Interviewer: This site on ribonuclease VapC, from the Terrabacteria group, mixes nonpolar side chains with acidic ones, so a binder has to cover greasy surface while accommodating charges that prefer water. The starting design is a 94-residue minibinder.

Target sequence: MGAQLSVQLLLDNSAFVRLASPALRERRSQEIADALEQRLIGVCLPFLLEAGYSARSADDHDELLRELMALPMLHIDTEVERRAVDAQRQLARAGHHRLPPVDLMIAALADRHRVGVLHYDSDYDVLATRTDLRFASIWLARRGSL

Starting binder: SEVREAARKAVERALKVNPKKFAKFLKKAGLLDPDADDGGFDPDAILEAAIARFSPEADRRAREVAQELFRSGELSPLLVYYIKQLINALRRLA

Modelled complex:
Amino acid sequence: MGAQLSVQLLLDNSAFVRLASPALRERRSQEIADALEQRLIGVCLPFLLEAGYSARSADDHDELLRELMALPMLHIDTEVERRAVDAQRQLARAGHHRLPPVDLMIAALADRHRVGVLHYDSDYDVLATRTDLRFASIWLARRGSL
Amino acid sequence: SEVREAARKAVERALKVNPKKFAKFLKKAGLLDPDADDGGFDPDAILEAAIARFSPEADRRAREVAQELFRSGELSPLLVYYIKQLINALRRLA
């Protein structure tokens, strides 16, 4: 009955960085804050590494990861690895071969746990419609509004 | 009030994310005494200090400081997110 039981959305970096956006409407902002408080929004290793990649110093990196690791974490296993590679194969056959590896891993993990992905990146709509991965593609805000 | 409680919650959430970075922001924005102790603060004391110091000038300065520190990488998106909630609630209390 741990954090994995309560998580409903994996956080993608595209949504994470846009939490700071002044254009995010108050009602949506409140919905996300409530979800964070209820521990419904979780993190995973590919996201943590991508967020940390942008840090400008070792100290900033360590503080950022400490902040994010306070959120519930879902872990990648060998089944997620296989599903990610297979999803990439499906995308290649459909002409979408350039999707970032981080997006593939997050979507495959969401499929594994029957959760959604909170994002601001149309790549997740491609993954949800052009692969057999089953996850909800949830936009932080209406496309183009941030 | 509901607006005061919203402000209090934003303070609590920001402290939980990173109390030292949050306190540094508050001091730079003029919402906390620059000589206040470095470290975790009582949410009620921080809220009272911020309310007492809040003005249209403080509103503008706080937003500018938050953007500056975000662009430099000093404040994380999550911390800025809760800072914005605090500023919005303080504006409504004024």
């Amino acid at each position: 009955m741990g954090a994995q039981l309560s998580v409903q959305l994996l956080l993608d970096n595209s949504a994470f960085v846009r939490l700071a956006s002044p254009a995010l409407r108050e009602r949506r902002s409140q919905e996300i804050a409530d979800a964070l408080e209820q521990r419904l929004i979780g993190v995973c290793l590919p996201f943590l590494l991508e967020a940390g990649y942008s840090a400008r110093s070792a100290d900033d990196h360590d503080e950022l990861l400490r902040e994010l690791m306070a959120l519930p974490m879902l872990h990648i296993d060998t089944e997620v690895e296989r599903r990610a590679v297979d999803a990439q194969r499906q995308l290649a056959r459909a002409g979408h071969h350039r999707l970032p590896p981080v997006d593939l891993m997050i979507a495959a993990l969401a499929d594994r746990h029957r959760v959604g992905v909170l994002h601001y990146d149309s790549d997740y709509d491609v993954l949800a419609t052009r692969t057999d991965l089953r996850f909800a593609s949830i936009w932080l805000a209406r496309r183009g509004s941030l | 009030s509901e607006v005061r409680e919203a402000a209090r919650k934003a303070v609590e959430r920001a402290l939980k994310v990173n109390p030292k970075k949050f306190a540094k922001f508050l001091k730079k924005a003029g919402l906390l005494d620059p000589d206040a102790d470095d470290g975790g603060f009582d949410p009620d004391a921080i809220l009272e200090a911020a309310i007492a110091r809040f003005s249209p000038e403080a509103d503008r300065r706080a937003r500018e400081v938050a953007q500056e520190l975000f662009r430099s990488g000093e404040l994380s998106p999550l911390l800025v997110y809760y800072i914005k909630q605090l500023i919005n609630a303080l504006r409504r209390l004024a």

How is each substitution judged?

Designer: Each trial is compared with the baseline, the best design so far. All structures and outcomes here are computed predictions, not assay measurements.

At the start, binder helix 5 lies against the target's Phe16, Val17, Leu19, Ala20 and Ala33. Polar binder residues reach the target's Glu26, Glu37, Asp60, Glu63 and Glu67.

Interviewer: What does p.Arg13Ala/p.Val17Leu do in binder helix 1?

Designer: The modelled interface holds level, so the baseline stays. Ala13 gives up the salt bridge to target Glu37, while Leu17 rests on target Glu67 as valine does. Binder Lys21 loses its bridge to target Asp60, but binder Lys9 and Arg91 pick up target Glu37 and Glu26, respectively, which may compensate.

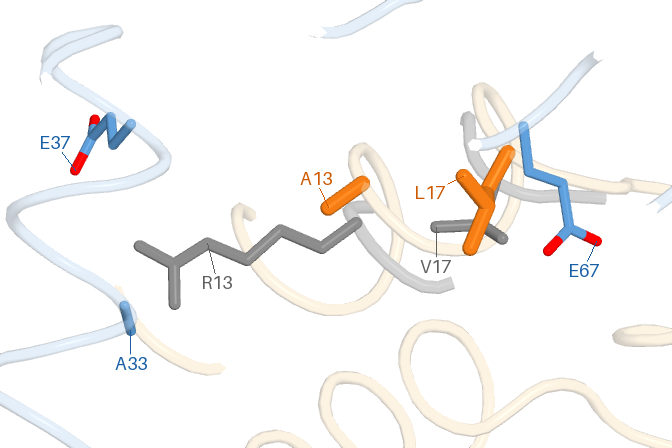
Binder p.Arg13Ala/p.Val17Leu near target Ala33, Glu37 and Glu67, with old side chains gray, new ones orange and target residues blue. These views use one predicted model apiece and draw its polar contacts as dashes; a bond that most other predictions lack is treated as absent in the text.

Interviewer: And p.Arg71Asp, in helix 4?

Designer: Predicted stability is about the same, and the substitution is not kept. Either residue makes a backbone hydrogen bond with target Arg56, which may explain why reversing the charge matters so little.

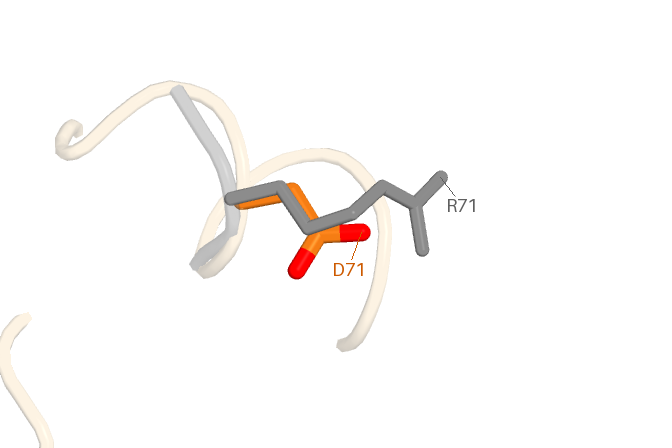
Binder p.Arg71Asp, with no target residue close enough to draw.

Interviewer: How does p.Val17Asn/p.Lys84Val fare?

Designer: It is predicted to destabilize the complex. Binder Asn17 trades packing on target Glu67 for hydrogen bonds to Glu67 and neighbouring Arg66. In helix 5, Lys84 bonds to the target backbone at Leu19, Ala20 and Ser21, whereas valine has no side-chain donor and only grazes Ala20. Binder Phe70 and Pro77 also lose some packing. Either substitution could be responsible.

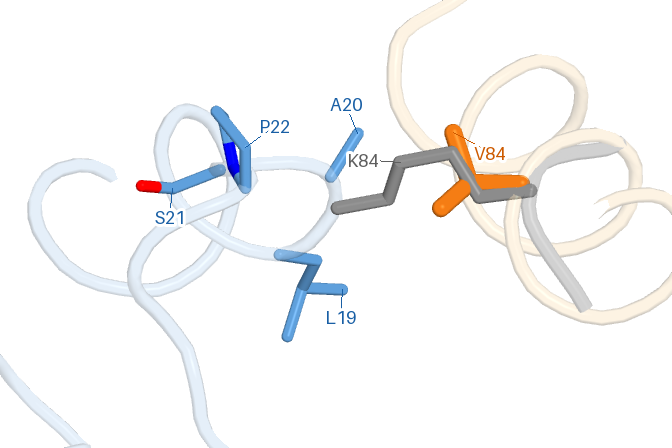
Binder p.Lys84Val beside target Leu19, Ala20, Ser21 and Pro22.

Interviewer: What about p.Tyr82Trp/p.Lys84Asn, both in helix 5?

Designer: The modelled interface improves, and this pair becomes the baseline. Tyr82 scarcely reaches target Leu36, but the larger tryptophan settles against target Ala33 and Leu36. Asn84 keeps a hydrogen bond to the target backbone at Ala20, and binder Val17 gains a backbone bond with target Arg66. Added nonpolar burial is a plausible cause, although neither substitution is tested alone.

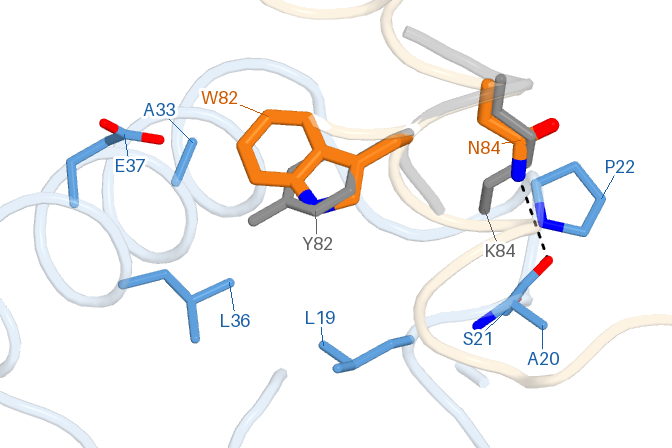
Binder p.Tyr82Trp/p.Lys84Asn with target residues including Ala20, Ala33 and Leu36.

Interviewer: What happens with p.Ser76His, in the loop before helix 5?

Designer: The modelled interface deteriorates. Serine hydrogen-bonds to target Glu67, while histidine bonds to target Glu63 and presses against it and Leu64. The added contact brings no benefit, suggesting that a small hydroxyl suits this spot better than a ring.

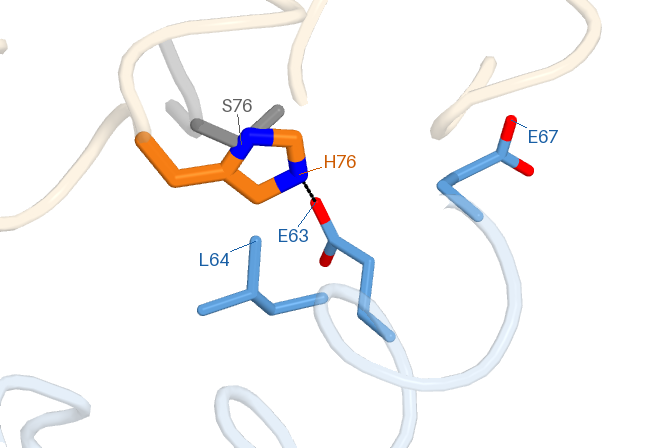
Binder p.Ser76His near target Glu63, Leu64 and Glu67.

Interviewer: And p.Leu78Tyr/p.Arg92Asn, within helix 5?

Designer: This pair is predicted to destabilize the complex. Tyr78 lies against target Phe16 and Leu36, which leucine only brushes. Asn92 replaces the salt bridge to target Glu26 with a neutral hydrogen bond. Lost charge pairing or an awkwardly buried tyrosine could outweigh the new packing, but the trial cannot separate them.

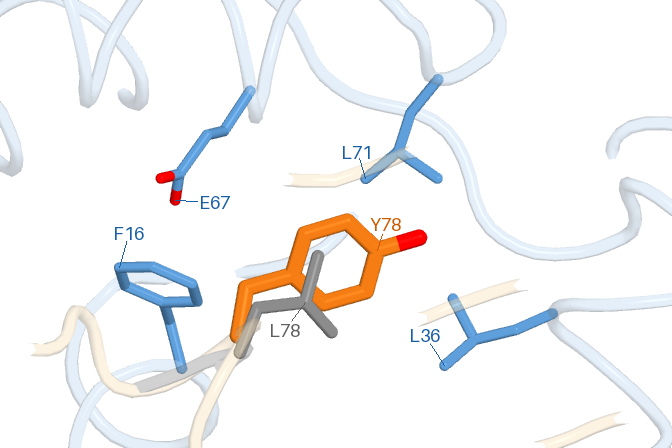
Binder p.Leu78Tyr among target Phe16, Leu36, Glu67 and Leu71.

Interviewer: What comes of p.Asn84Gln/p.Asn88Ser, in the same helix?

Designer: Modelled stability hardly moves, so both asparagines stay. Gln84 loses the bond to the backbone of target Ala20 and only skims that region. Ser88 just reaches target Glu26, where asparagine has no steady contact. The hydrogen bond from binder position 84 therefore looks dispensable.

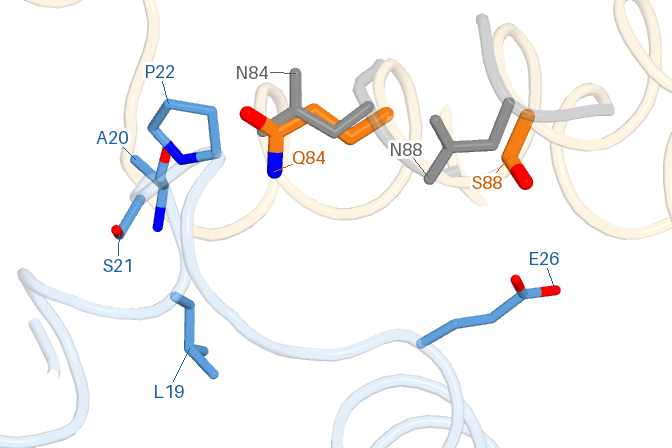
Binder p.Asn84Gln/p.Asn88Ser near target Leu19 through Pro22 and Glu26.

Interviewer: How about p.Arg13His?

Designer: The predicted complex is about as stable as the baseline, which keeps arginine. Histidine still leans on target Glu37, with a hydrogen bond replacing the salt bridge. A full positive charge seems unnecessary here, consistent with the earlier alanine.

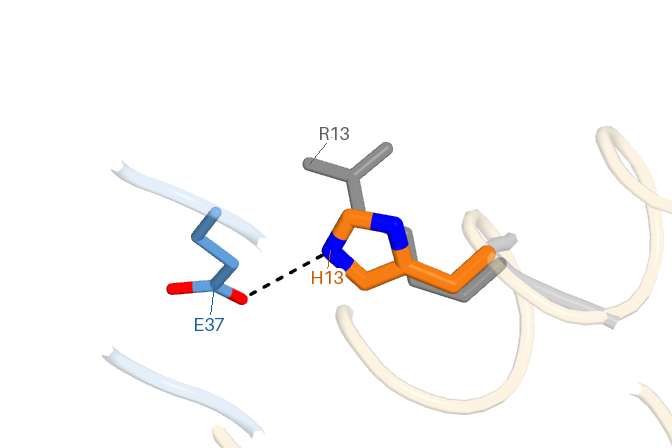
Binder p.Arg13His beside target Glu37.

Interviewer: What does p.Phe70His/p.Gln85Val do?

Designer: It leaves the modelled interface about level and is not carried forward. In helix 4, histidine covers target Ala20 as phenylalanine does, so one flat ring may stand in for another. In helix 5, Val85 cannot make glutamine's hydrogen bond to target Ser29, at no evident net cost.

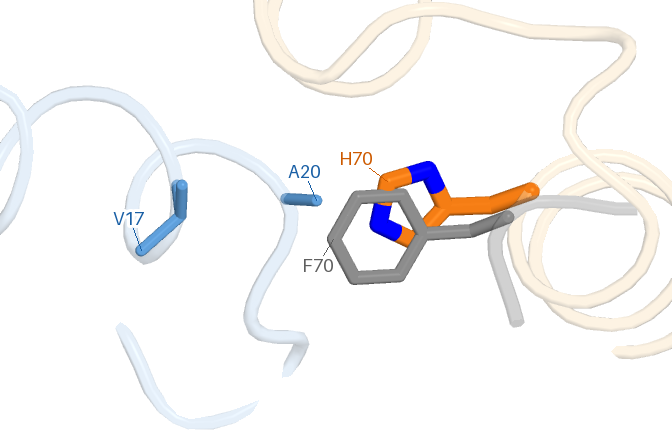
Binder p.Phe70His near target Val17 and Ala20.

Interviewer: And p.Pro77Phe/p.Val80Leu, early in helix 5?

Designer: The modelled interface deteriorates sharply. In the baseline, Pro77 fits against target Phe16 and Val17, and Val80 against target Ala20. The variant cannot be placed reliably on the target, so its contacts are unknown. Larger side chains may simply lack room where the helix approaches so closely.

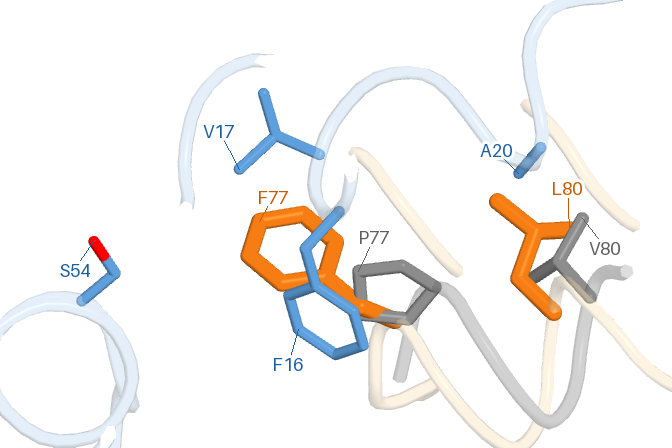
Binder p.Pro77Phe/p.Val80Leu with target Phe16, Val17, Ala20 and Ser54.

Interviewer: What is the prediction for p.Asn18Arg/p.Phe70Ile?

Designer: It is expected to destabilize the complex greatly. In the loop after helix 1, Arg18 replaces a hydrogen bond to target Glu63 with salt bridges to target Glu63 and Glu67. Meanwhile, Ile70 loses the ring's contact with target Ala20. That lost packing may be costly, and salt bridges often repay little of the cost of shedding water, but neither substitution is isolated.

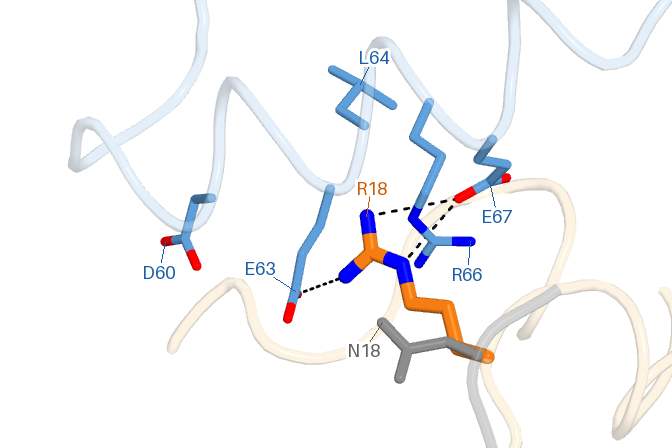
Binder p.Asn18Arg near target residues including Asp60, Glu63 and Glu67.

Interviewer: What about p.Arg13His/p.Pro77Trp?

Designer: A large destabilization is predicted. No trustworthy arrangement emerges to show what replaces Arg13 on target Glu37 or Pro77 on target Phe16 and Val17. Since p.Arg13His alone is neutral, tryptophan is the likely cause, probably because its bulk does not fit.

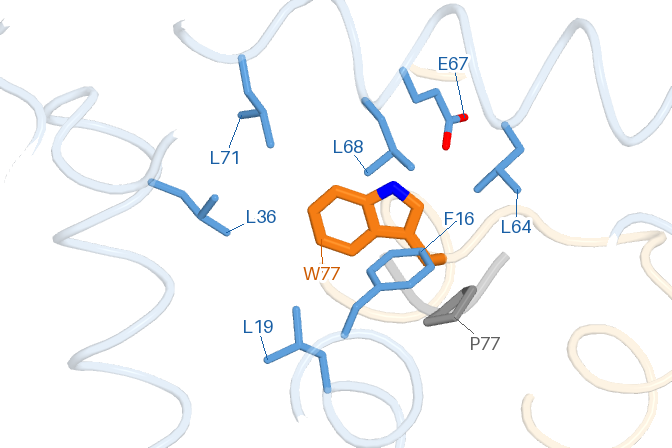
Binder p.Pro77Trp amid target residues including Phe16, Leu19, Leu64 and Leu68.

Interviewer: How does p.Gln67Ile/p.Phe70Arg fare in helix 4?

Designer: Here the modelled interface deteriorates severely. Ile67 loses glutamine's hydrogen bond to the backbone of target Ala20. Arg70 still touches that alanine, but brings a flexible, charged group to a nonpolar spot. Either change could account for the loss.

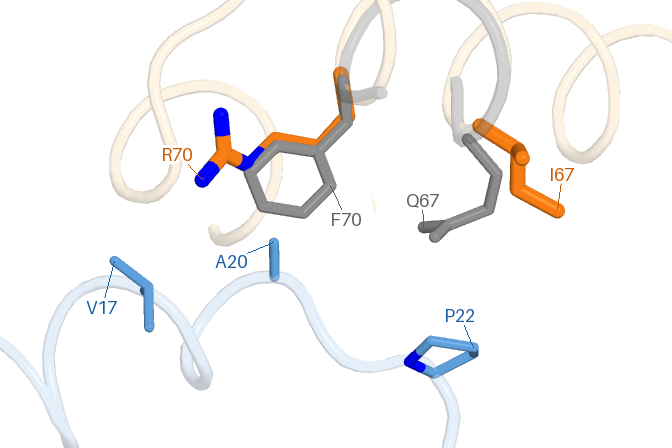
Binder p.Gln67Ile/p.Phe70Arg beside target Val17, Ala20 and Pro22.

Interviewer: And p.Asn18Tyr?

Designer: Tyrosine is predicted to destabilize the complex. It rests against target Glu63 without the hydrogen bond that asparagine makes. Covering a carboxylate without offering it a polar partner is probably unfavorable.

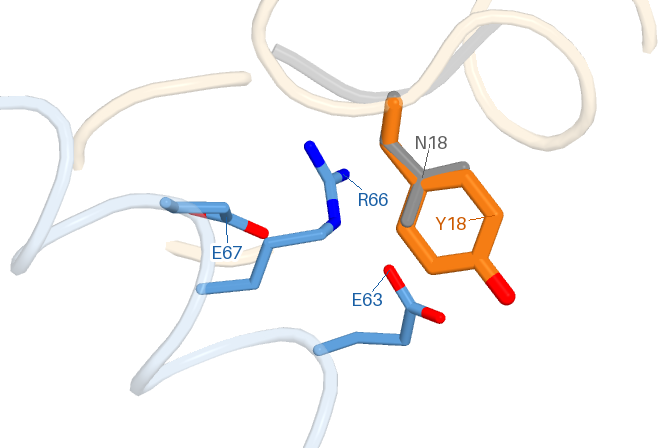
Binder p.Asn18Tyr near target Glu63, Arg66 and Glu67.

Interviewer: What happens with p.Pro77Ala?

Designer: Computed stability is essentially unchanged, and proline stays. Alanine preserves the packing against target Phe16 and Val17. Together with the phenylalanine and tryptophan trials, this suggests that small size matters more here than proline's ring.

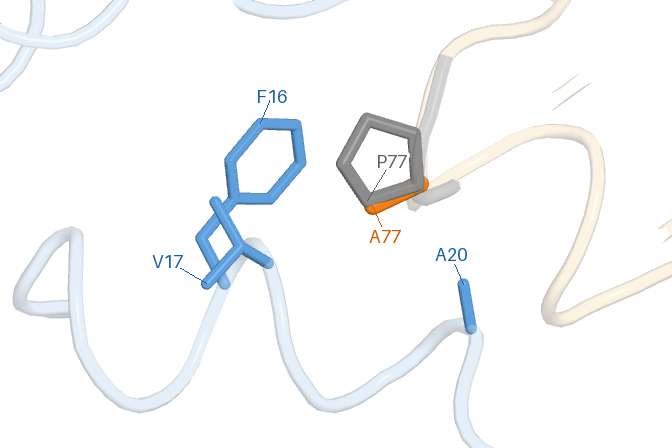
Binder p.Pro77Ala beside target Phe16, Val17 and Ala20.

Interviewer: What does p.Tyr81Phe do in helix 5?

Designer: It is predicted to stabilize the complex greatly and joins the baseline. Tyrosine lies among target Leu19, Ser29, Ile32, Ala33 and Leu36, hydrogen-bonding to the backbone at Ser29 and Ala33. Phenylalanine gives up those bonds, keeps the packing and also reaches target Leu24. Further along, binder Gln85 gains a bond to target Gln30, while binder Asn88 and Arg91 engage target Glu26. Removing the hydroxyl may let the ring and its helix seat better against this largely nonpolar pocket.

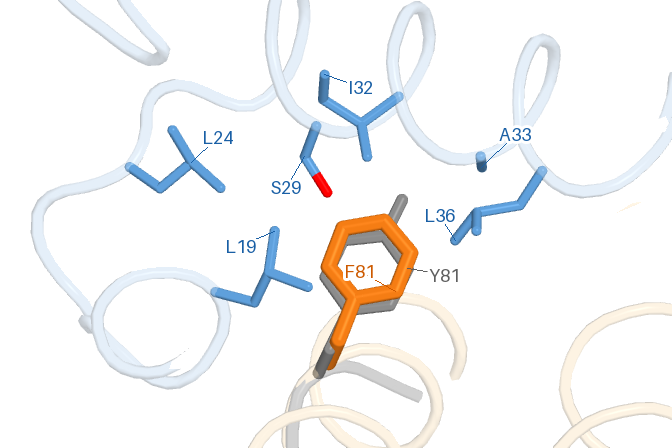
Binder p.Tyr81Phe among target Leu19, Leu24, Ser29, Ile32, Ala33 and Leu36.

Interviewer: How about p.Lys9Arg, in helix 1?

Designer: The modelled interface neither improves nor deteriorates appreciably, so lysine remains. Arginine keeps the contact with target Glu37 and adds a salt bridge to target Asp34, while binder Gln85 loses its bond to target Gln30. These changes may cancel, or each may matter little.

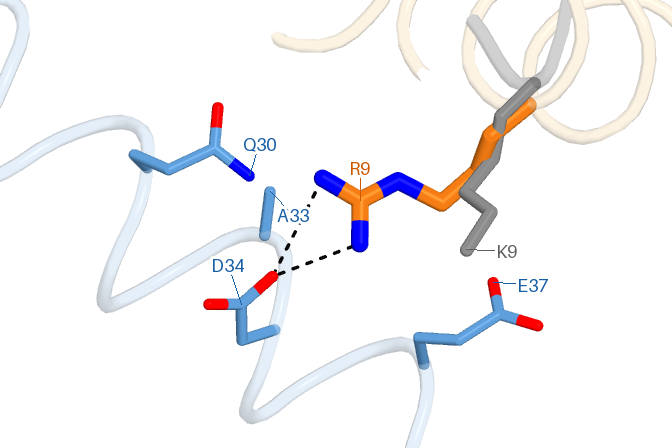
Binder p.Lys9Arg near target Gln30, Ala33, Asp34 and Glu37.

Interviewer: And p.Pro43Val/p.Arg71Ala, in helices 3 and 4?

Designer: Predicted stability stays much the same, and the baseline stands. Neither position has a steady target contact before or after. Binder Phe81 loses touch with target Leu24, suggesting that this contact alone does not explain phenylalanine's advantage.

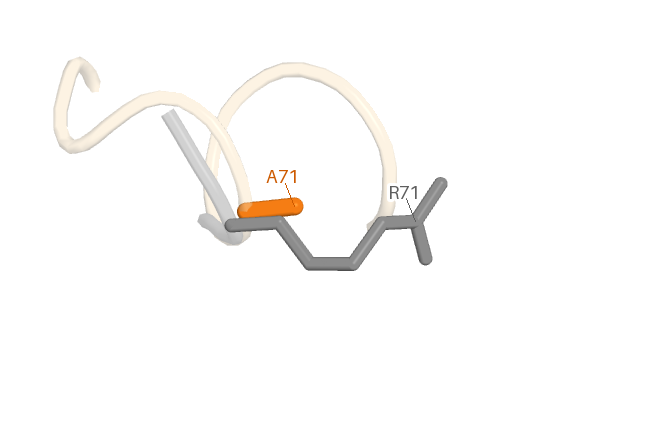
Binder p.Arg71Ala, with no target residue near enough to show.

Interviewer: Which design is best overall?

Designer: It carries p.Tyr81Phe/p.Tyr82Trp/p.Lys84Asn. Its modelled interface is greatly improved over the start and is predicted with confidence.

Final binder: SEVREAARKAVERALKVNPKKFAKFLKKAGLLDPDADDGGFDPDAILEAAIARFSPEADRRAREVAQELFRSGELSPLLVFWINQLINALRRLA

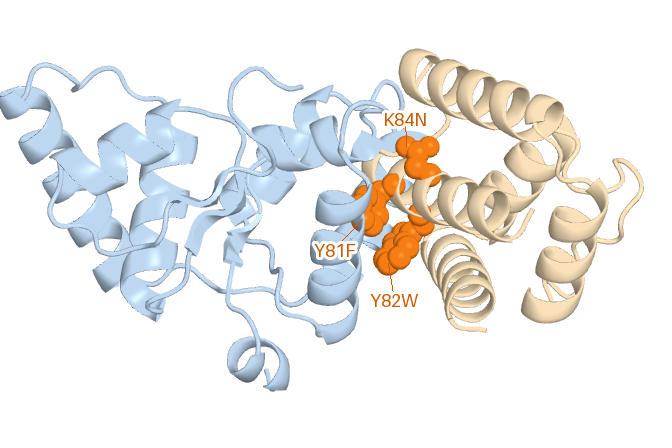
The whole final complex, with the target pale blue, the binder pale orange and the side chains of p.Tyr81Phe/p.Tyr82Trp/p.Lys84Asn as orange spheres.

Interviewer: What does this target want from a binder?

Designer: The predictions favor a closely fitted nonpolar face on helix 5. The clearest preference is phenylalanine over tyrosine at binder position 81, facing target Leu19, Ile32 and Leu36. Binder Trp82 extends that face, though its support comes jointly with Asn84. Position 77 favors proline or alanine, and Val80 is the cautious choice beside it.

Around that core, the predictions favor compact hydrogen-bonding residues, binder Asn18 and Ser76, facing target Glu63 and Glu67. Paired trials tentatively support keeping binder Gln67 and a ring at position 70 against target Ala20, and binder Arg92 against target Glu26. Binder positions 9, 13, 43 and 71 appear tolerant.

The predictions argue against bulky rings at binder positions 18, 76 and 77, and against assuming that an extra salt bridge or hydrogen bond will stabilize the complex.